Interviewer: The target is a CdiI immunity protein domain-containing protein, with the sequence: MANDAPDAPASFWAIAMRFHQDVLDFVEAKDTALADYLVMGLSEEERRELAGFLDKVLILPNSGDRLLDLWRRSKADFGFTSAAHIDSLFGLIRRRL

The starting minibinder is: MSVWQMLLVDALGNYGKDSPETRALLKKLSPEDAREVVVSFQRNVPNSGFEDEADVDAHLEEVAQ

This is the structural model for those sequences.
Amino acid sequence: MANDAPDAPASFWAIAMRFHQDVLDFVEAKDTALADYLVMGLSEEERRELAGFLDKVLILPNSGDRLLDLWRRSKADFGFTSAAHIDSLFGLIRRRL
Amino acid sequence: MSVWQMLLVDALGNYGKDSPETRALLKKLSPEDAREVVVSFQRNVPNSGFEDEADVDAHLEEVAQ
């Protein structure tokens, strides 16, 4: 079925890979610290690419379900069960890009 | 609810209260933030693994040791 949702850029998968045990060791338990850590090291081009992707996805009525499907295909150590929760994570990330 | 609290909710649901993932998040968050999540989870999630709030408090105390 060819229902269009944008394919995730490489920077999306880079974000997911940062969800390792190290996030617990090195990142303060504050949302701003988490967002800073997750976007740290992305180039200006990667930030624009990720922001463009998130701008397209986060406005979709099924944004959380779409992001959850993508996240489940990643190798992140922490999973999500809630579409609302992953929407909140990526909304936080978008605001820091 | 903070994204850190959301991570704890999802870890409780995915891995249960005794998993390394959940225990690490329980230790990471402030006691107040962790308790807020776990009490809500106990109240709202069928088969949460917690009988009542006393059970929640016992678990939080155990993990903090």
């Amino acid at each position: 079925m060819a229902n269009d949702a944008p394919d995730a850029p490489a920077s999306f998968w880079a974000i997911a890979m940062r969800f390792h045990q190290d996030v617990l060791d090195f990142v303060e338990a504050k949302d701003t610290a988490l967002a800073d850590y997750l976007v740290m090291g992305l180039s200006e081009e990667e930030r624009r690419e990720l922001a463009g992707f998130l701008d397209k996805v986060l406005i979709l009525p099924n944004s959380g379900d779409r992001l959850l499907d993508l996240w489940r295909r990643s190798k992140a150590d922490f999973g999500f069960t809630s579409a609302a929760h992953i929407d909140s994570l990526f909304g936080l990330i978008r605001r820091r890009l | 609810m903070s994204v850190w609290q959301m991570l704890l909710v999802d870890a409780l649901g995915n891995y249960g209260k005794d998993s390394p993932e959940t225990r690490a998040l329980l230790k990471k968050l402030s006691p107040e933030d962790a308790r807020e999540v776990v009490v809500s989870f106990q109240r709202n999630v069928p088969n949460s693994g917690f009988e009542d709030e006393a059970d929640v408090d016992a678990h939080l105390e155990e993990v903090a040791q």

Designer: Every structure and outcome here comes from computational prediction, with no binding measured.

Interviewer: Is it true that Y15F with K28S would leave binding unaffected?

Designer: No, predicted binding drops sharply, and no reliable complex emerges. The binder's Y15 hydrogen-bonds to the target's backbone at G79, and its K28 reaches the target's backbone at L24 and V27. Phenylalanine lacks the hydroxyl and serine lacks the reach, so either could be responsible. We keep the starting design.

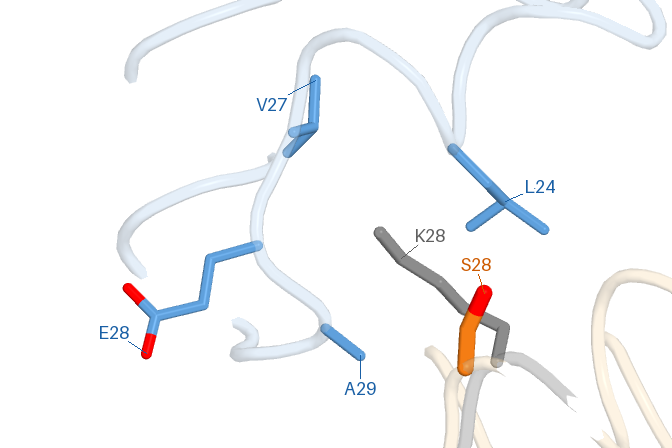
K28S near target L24, V27 and A29, with the old side chain gray, the new one orange and target residues blue. Throughout, dashed lines are the polar contacts of just the one model drawn; the text goes by what most predictions agree on, which may be fewer bonds.

Interviewer: Does S2N with D10R cost us anything?

Designer: Yes, much of the predicted binding is lost, and the binder's placement becomes uncertain. S2 only grazes the target, but D10 hydrogen-bonds to target T81 and H85. A long, positive arginine probably cannot replace that short acid, although the mutations are not separated.

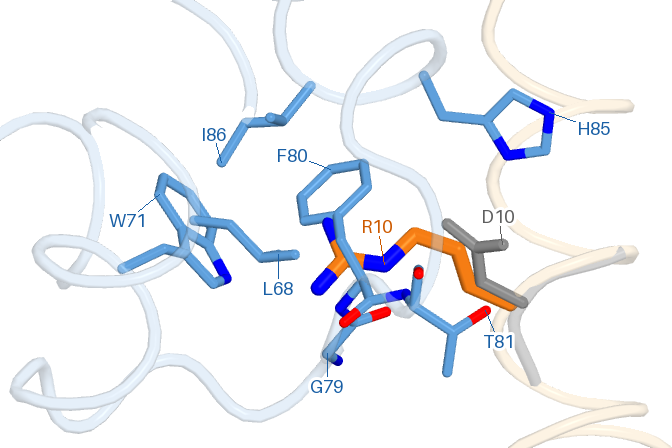
D10R, overlaid on the earlier pose, near target F80, T81 and H85.

Interviewer: How does N14F with A24S look for binding?

Designer: Promising: predicted binding improves. N14 only skims the target loop at G79 to T81, whereas phenylalanine rests against T81, plausibly burying more surface. The binder's D10 also gains a hydrogen bond to the backbone of target S82. Its S24 remains peripheral, like the alanine, but may contribute. This mutant becomes the working design.

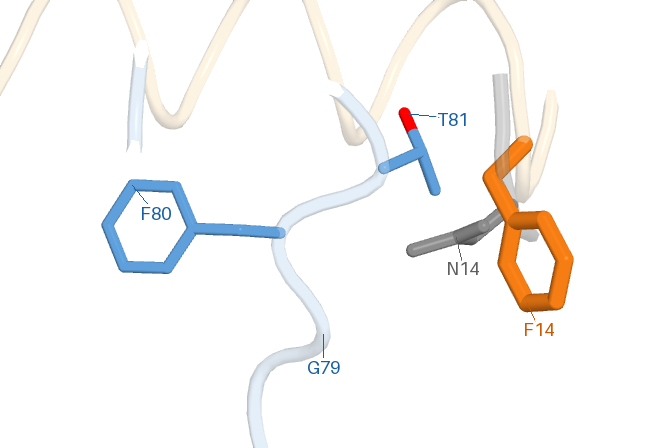
N14F beside target G79, F80 and T81.

Interviewer: Would V3S with M6Q leave binding unaffected?

Designer: No, predicted binding falls steeply, with no dependable docking. The binder's V3 nestles against target L34, L89 and L92, and its M6 lies on target H85 and S88. Both replacements are polar, and I suspect serine suits that cluster of leucines especially badly.

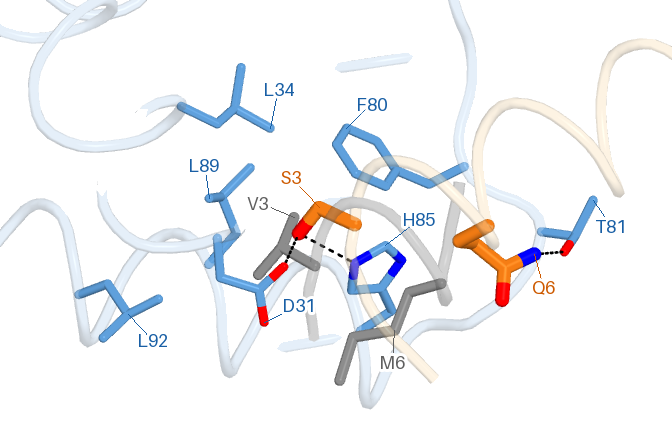
V3S and M6Q near target L34, H85, L89 and L92.

Interviewer: Is there a cost to W4I with L7Y?

Designer: Yes, predicted binding weakens. W4 spreads over the target loop from V27 to K30 and hydrogen-bonds to the K30 backbone. Isoleucine covers less and loses that bond, though its backbone bonds to target D31. Tyrosine at binder position 7 keeps target F19 and reaches the H20 backbone, but gives up F80. Those new contacts apparently do not make up for the losses.

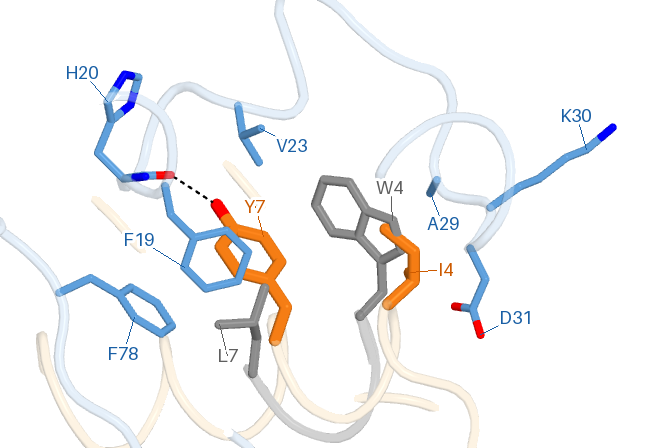
W4I and L7Y among target F19, H20, A29, K30 and F78.

Interviewer: How do W4K, M6N and F14S look together?

Designer: Very poor; predicted binding deteriorates until no trustworthy pose remains. The binder loses the tryptophan lying on target V27 to K30, the methionine on H85 and the phenylalanine on T81. Removing so much nonpolar surface at once is a likely cause, but I cannot single out a mutation.

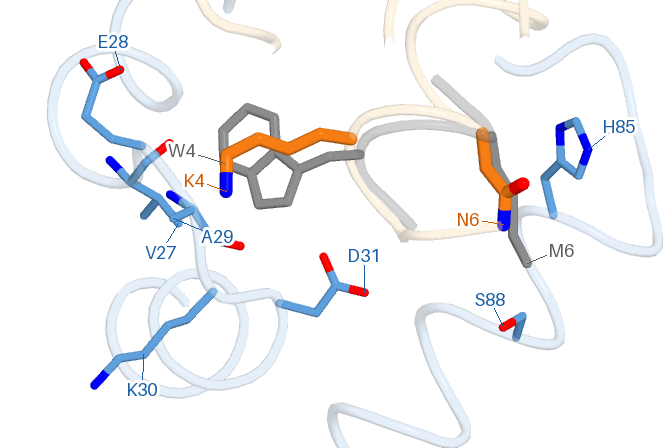
W4K and M6N near target V27, A29, K30, H85 and S88.

Interviewer: Is it true that L7A, V9D and L29T would make no difference?

Designer: No, predicted binding plunges, and the complex cannot be modelled with confidence. The binder's L7 sits against target F19 and F80, where alanine would probably leave a gap. V9D puts a charge where valine touches target H85, while the binder's L29 is marginal to the interface.

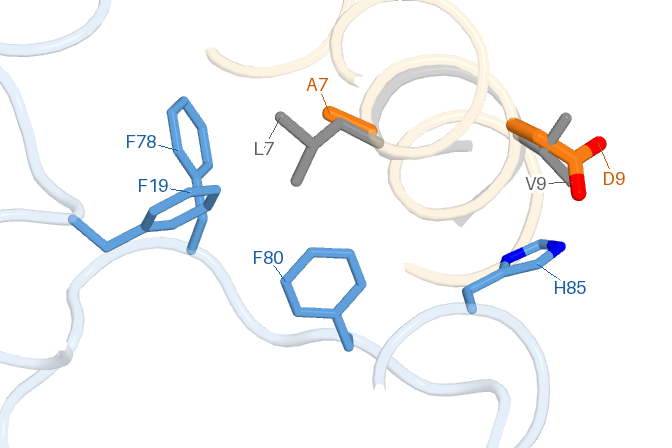
L7A and V9D, overlaid on the earlier pose, near target F19, F80 and H85.

Interviewer: Do M1L, S2T and L29Q cost us binding?

Designer: Yes, the predicted loss is large, and the binder docks differently. Its first residue leaves target H85 and ends up loosely near L24 and F78. Its Q29 hydrogen-bonds to the backbone of target A84, but that bond belongs to the new pose. The old contacts don't explain why such modest changes move the binder so far.

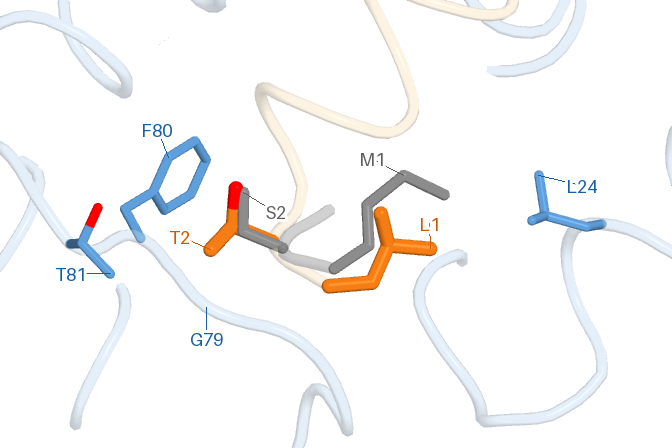
M1L and S2T near target L24, G79, F80 and T81, with the old binder overlaid on the new pose.

Interviewer: How does F14M with L25P look?

Designer: Encouraging: predicted binding improves, and this becomes the working design. Methionine gives up the packing on target T81 and merely brushes D77 to G79, while proline touches target L24 as leucine did. Elsewhere, the binder's W4 shifts onto target L24 and hydrogen-bonds to the V27 backbone. The mutated residues' own contacts don't explain the gain, so a subtle reseating of the binder may.

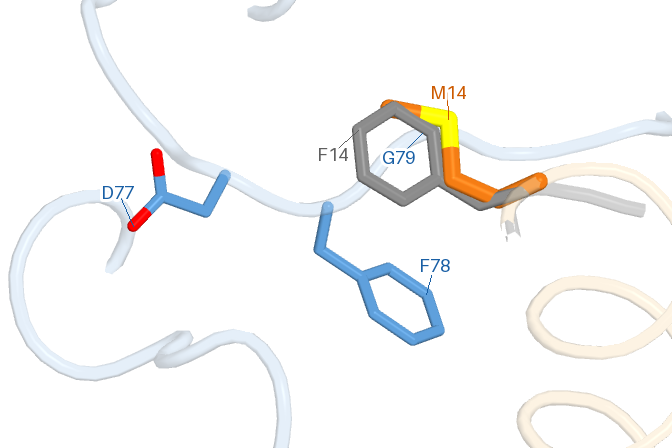
F14M beside target D77, F78 and G79, with the old binder overlaid on the new pose.

Interviewer: Would V3I with A11F leave binding as it is?

Designer: No, predicted binding drops. Isoleucine keeps valine's contacts with target D31, S88, L89 and L92. Phenylalanine at binder position 11 presses against target Q21, V23, L24 and F78, where alanine makes little contact, but the binder's Y15 loses its hydrogen bond to the target's D77 backbone. The added bulk may crowd the interface.

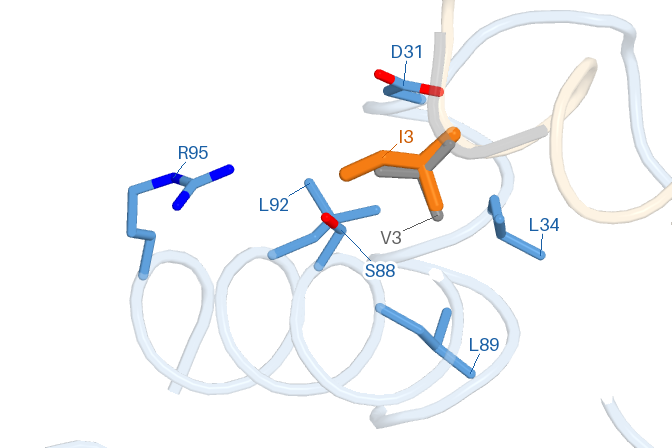
V3I near target D31, S88, L89 and L92.

Interviewer: Do we pay anything for L7K, D10E and S24T?

Designer: Yes, heavily in the prediction, which finds no convincing pose. The binder's L7 is now surrounded by target F19, L24, L34, F78 and F80, an unfavorable place to bury lysine's charge. Glutamate keeps D10's charge but may be too long for its bonds to target T81 and H85. Threonine could also disturb the bond from binder S24 to target D25.

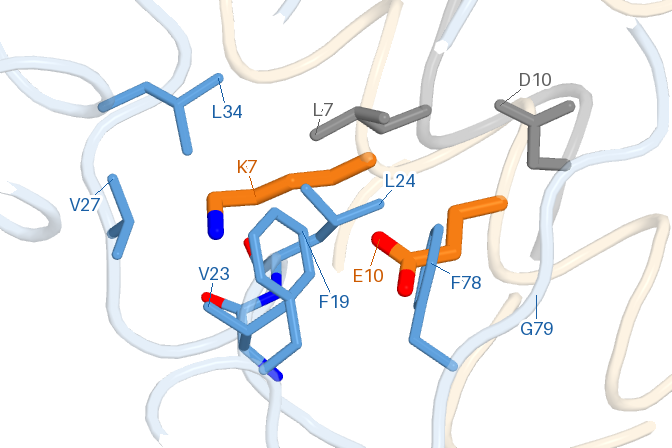
D10E and L7K, overlaid on the earlier pose, near target F19, L24, L34 and F78.

Interviewer: How does V3I look alongside D10L?

Designer: Very poor; predicted binding falls a long way. Isoleucine again preserves valine's contacts. Leucine, however, retains only the packing on target F80 and forfeits D10's hydrogen bonds to T81 and H85. That points to D10L, though V3I is never seen alone and cannot be cleared.

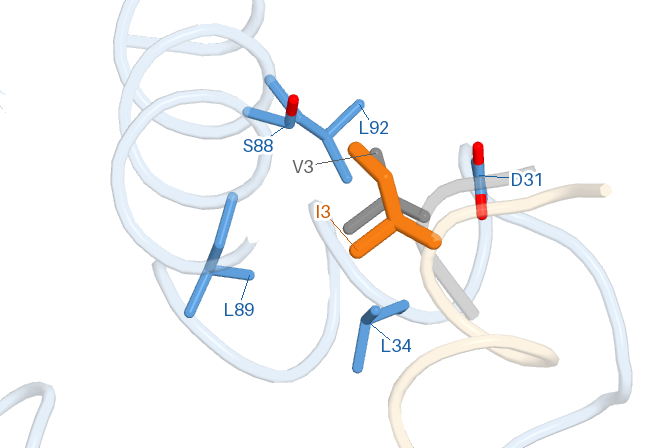
V3I beside target D31, L34, L89 and L92.

Interviewer: Is it true that S2K with D10N would leave binding unchanged?

Designer: No, predicted binding drops a great deal, and the contacts don't explain it. Asparagine keeps the hydrogen bonds to target T81 and H85, and lysine adds contact with target D31, although the binder's V45 comes away from T81. Aspartate's charge may matter as well as its shape, or the lysine may be at fault.

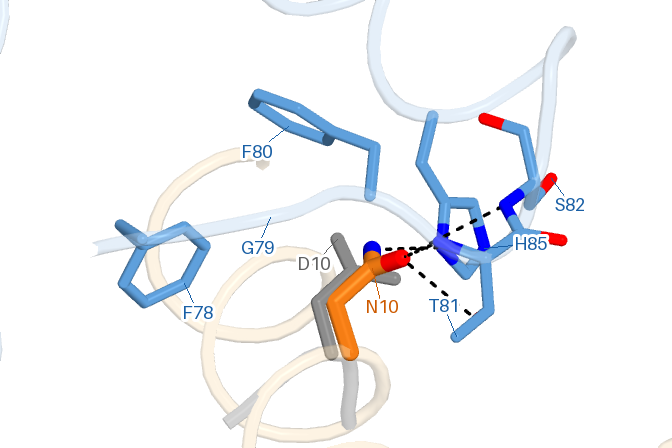
D10N near target F78, F80, T81 and H85.

Interviewer: Do M6N, M14F and E21A cost us anything?

Designer: No, the mutant gains predicted binding and becomes the working design. Phenylalanine now lies against target D77, F78 and G79, which methionine only brushes. N6 loses target S88 but keeps H85, so asparagine is tolerated here. The binder's A21 gives up glutamate's hydrogen bond to target Q21, while its Y15 gains one to that residue's backbone and its L7 reaches target L89. A closer overall fit seems likely, with no single mutation earning the credit.

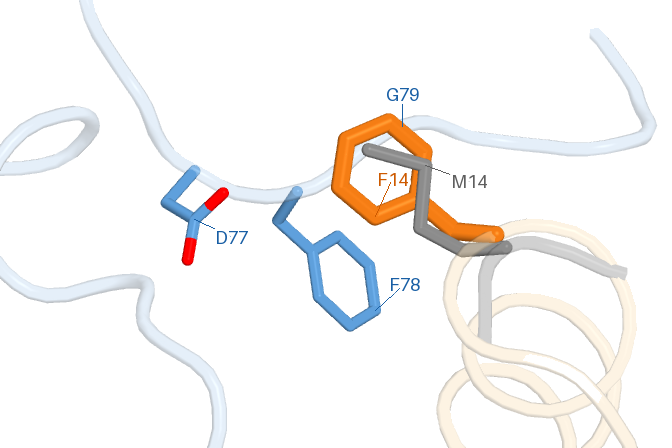
M14F against target D77, F78 and G79.

Interviewer: How do L7K, F14Y and Y15D look?

Designer: Very poor; predicted binding collapses, leaving the pose unresolved. Lysine again replaces the leucine in the target's hydrophobic patch. Aspartate removes Y15's ring and its hydrogen bonds to the target backbone at Q21 and D77, and may be repelled by D77 itself. Any effect of F14Y is hidden by those changes.

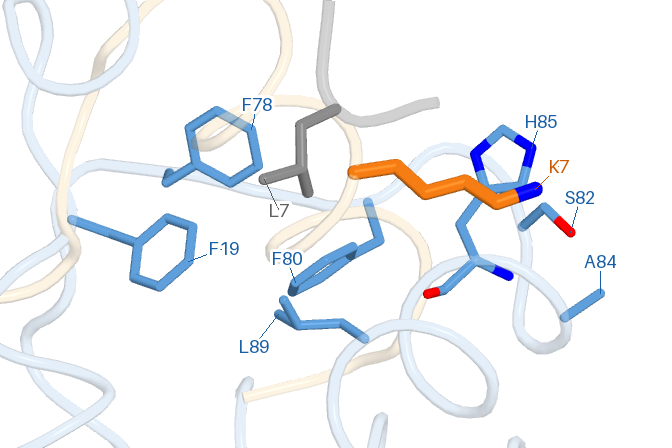
L7K, overlaid on the earlier pose, near target F19, F78, F80 and L89.

Interviewer: Would W4Y, F14N and K28R leave binding unaffected?

Designer: No, predicted binding declines. Tyrosine hydrogen-bonds to the target's L24 backbone, but loses tryptophan's bonds at V27 and E28 and its contact with L34. N14 bonds to the backbone of target G79 but leaves D77, and R28 trades a backbone bond at target D25 for a salt bridge. The new polar contacts seem not to repay the lost packing.

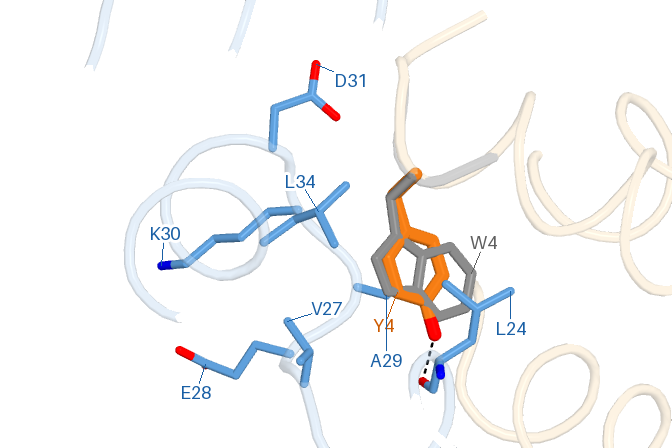
W4Y near target L24, V27, E28, A29 and L34.

Interviewer: Which design comes out best overall?

Designer: The working design, which differs from the start by M6N, N14F, E21A, A24S and L25P. It has a confidently modelled interface and far better predicted binding. Its sequence is: MSVWQNLLVDALGFYGKDSPATRSPLKKLSPEDAREVVVSFQRNVPNSGFEDEADVDAHLEEVAQ

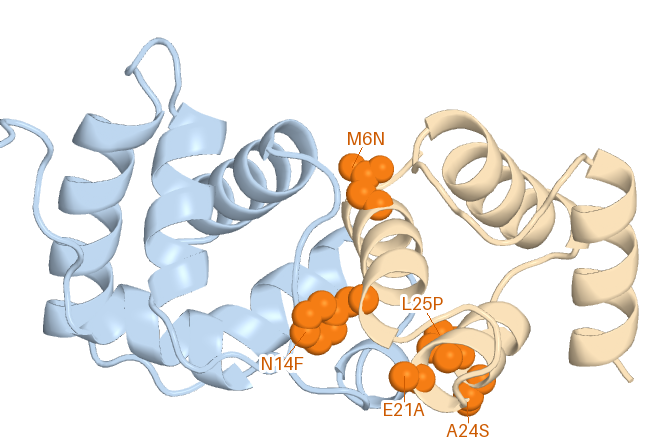
The final complex, with the target pale blue, the binder pale orange and side chains that differ from the start as orange spheres.

Interviewer: What does this target want from a binder?

Designer: The predictions favor an interface carried mainly by the binder's first helix, though mutations always come in groups, so each preference is an inference. Position 3 suits a small hydrophobic valine against target L34, L89 and L92. Position 4 favors tryptophan, spanning target L24 to L34 and bonding to the loop backbone. Position 7 suits leucine among target F19, F78 and F80, and position 10 favors aspartate for target T81 and H85.

Farther along, the predictions favor a large nonpolar residue at 14 against target D77 to G79, and tyrosine at 15 for packing and backbone hydrogen bonds. On the binder's second helix, K28 reaches the target backbone at L24, D25 and V27, while positions 21, 24 and 25 accommodate alanine, serine and proline.

They disfavor polar residues at 3, a charge or a change of size at 7, smaller side chains at 4, extra bulk at 11 and replacing D10, even conservatively. A new hydrogen bond or salt bridge is no guarantee of better predicted binding, especially when it comes at the expense of hydrophobic packing.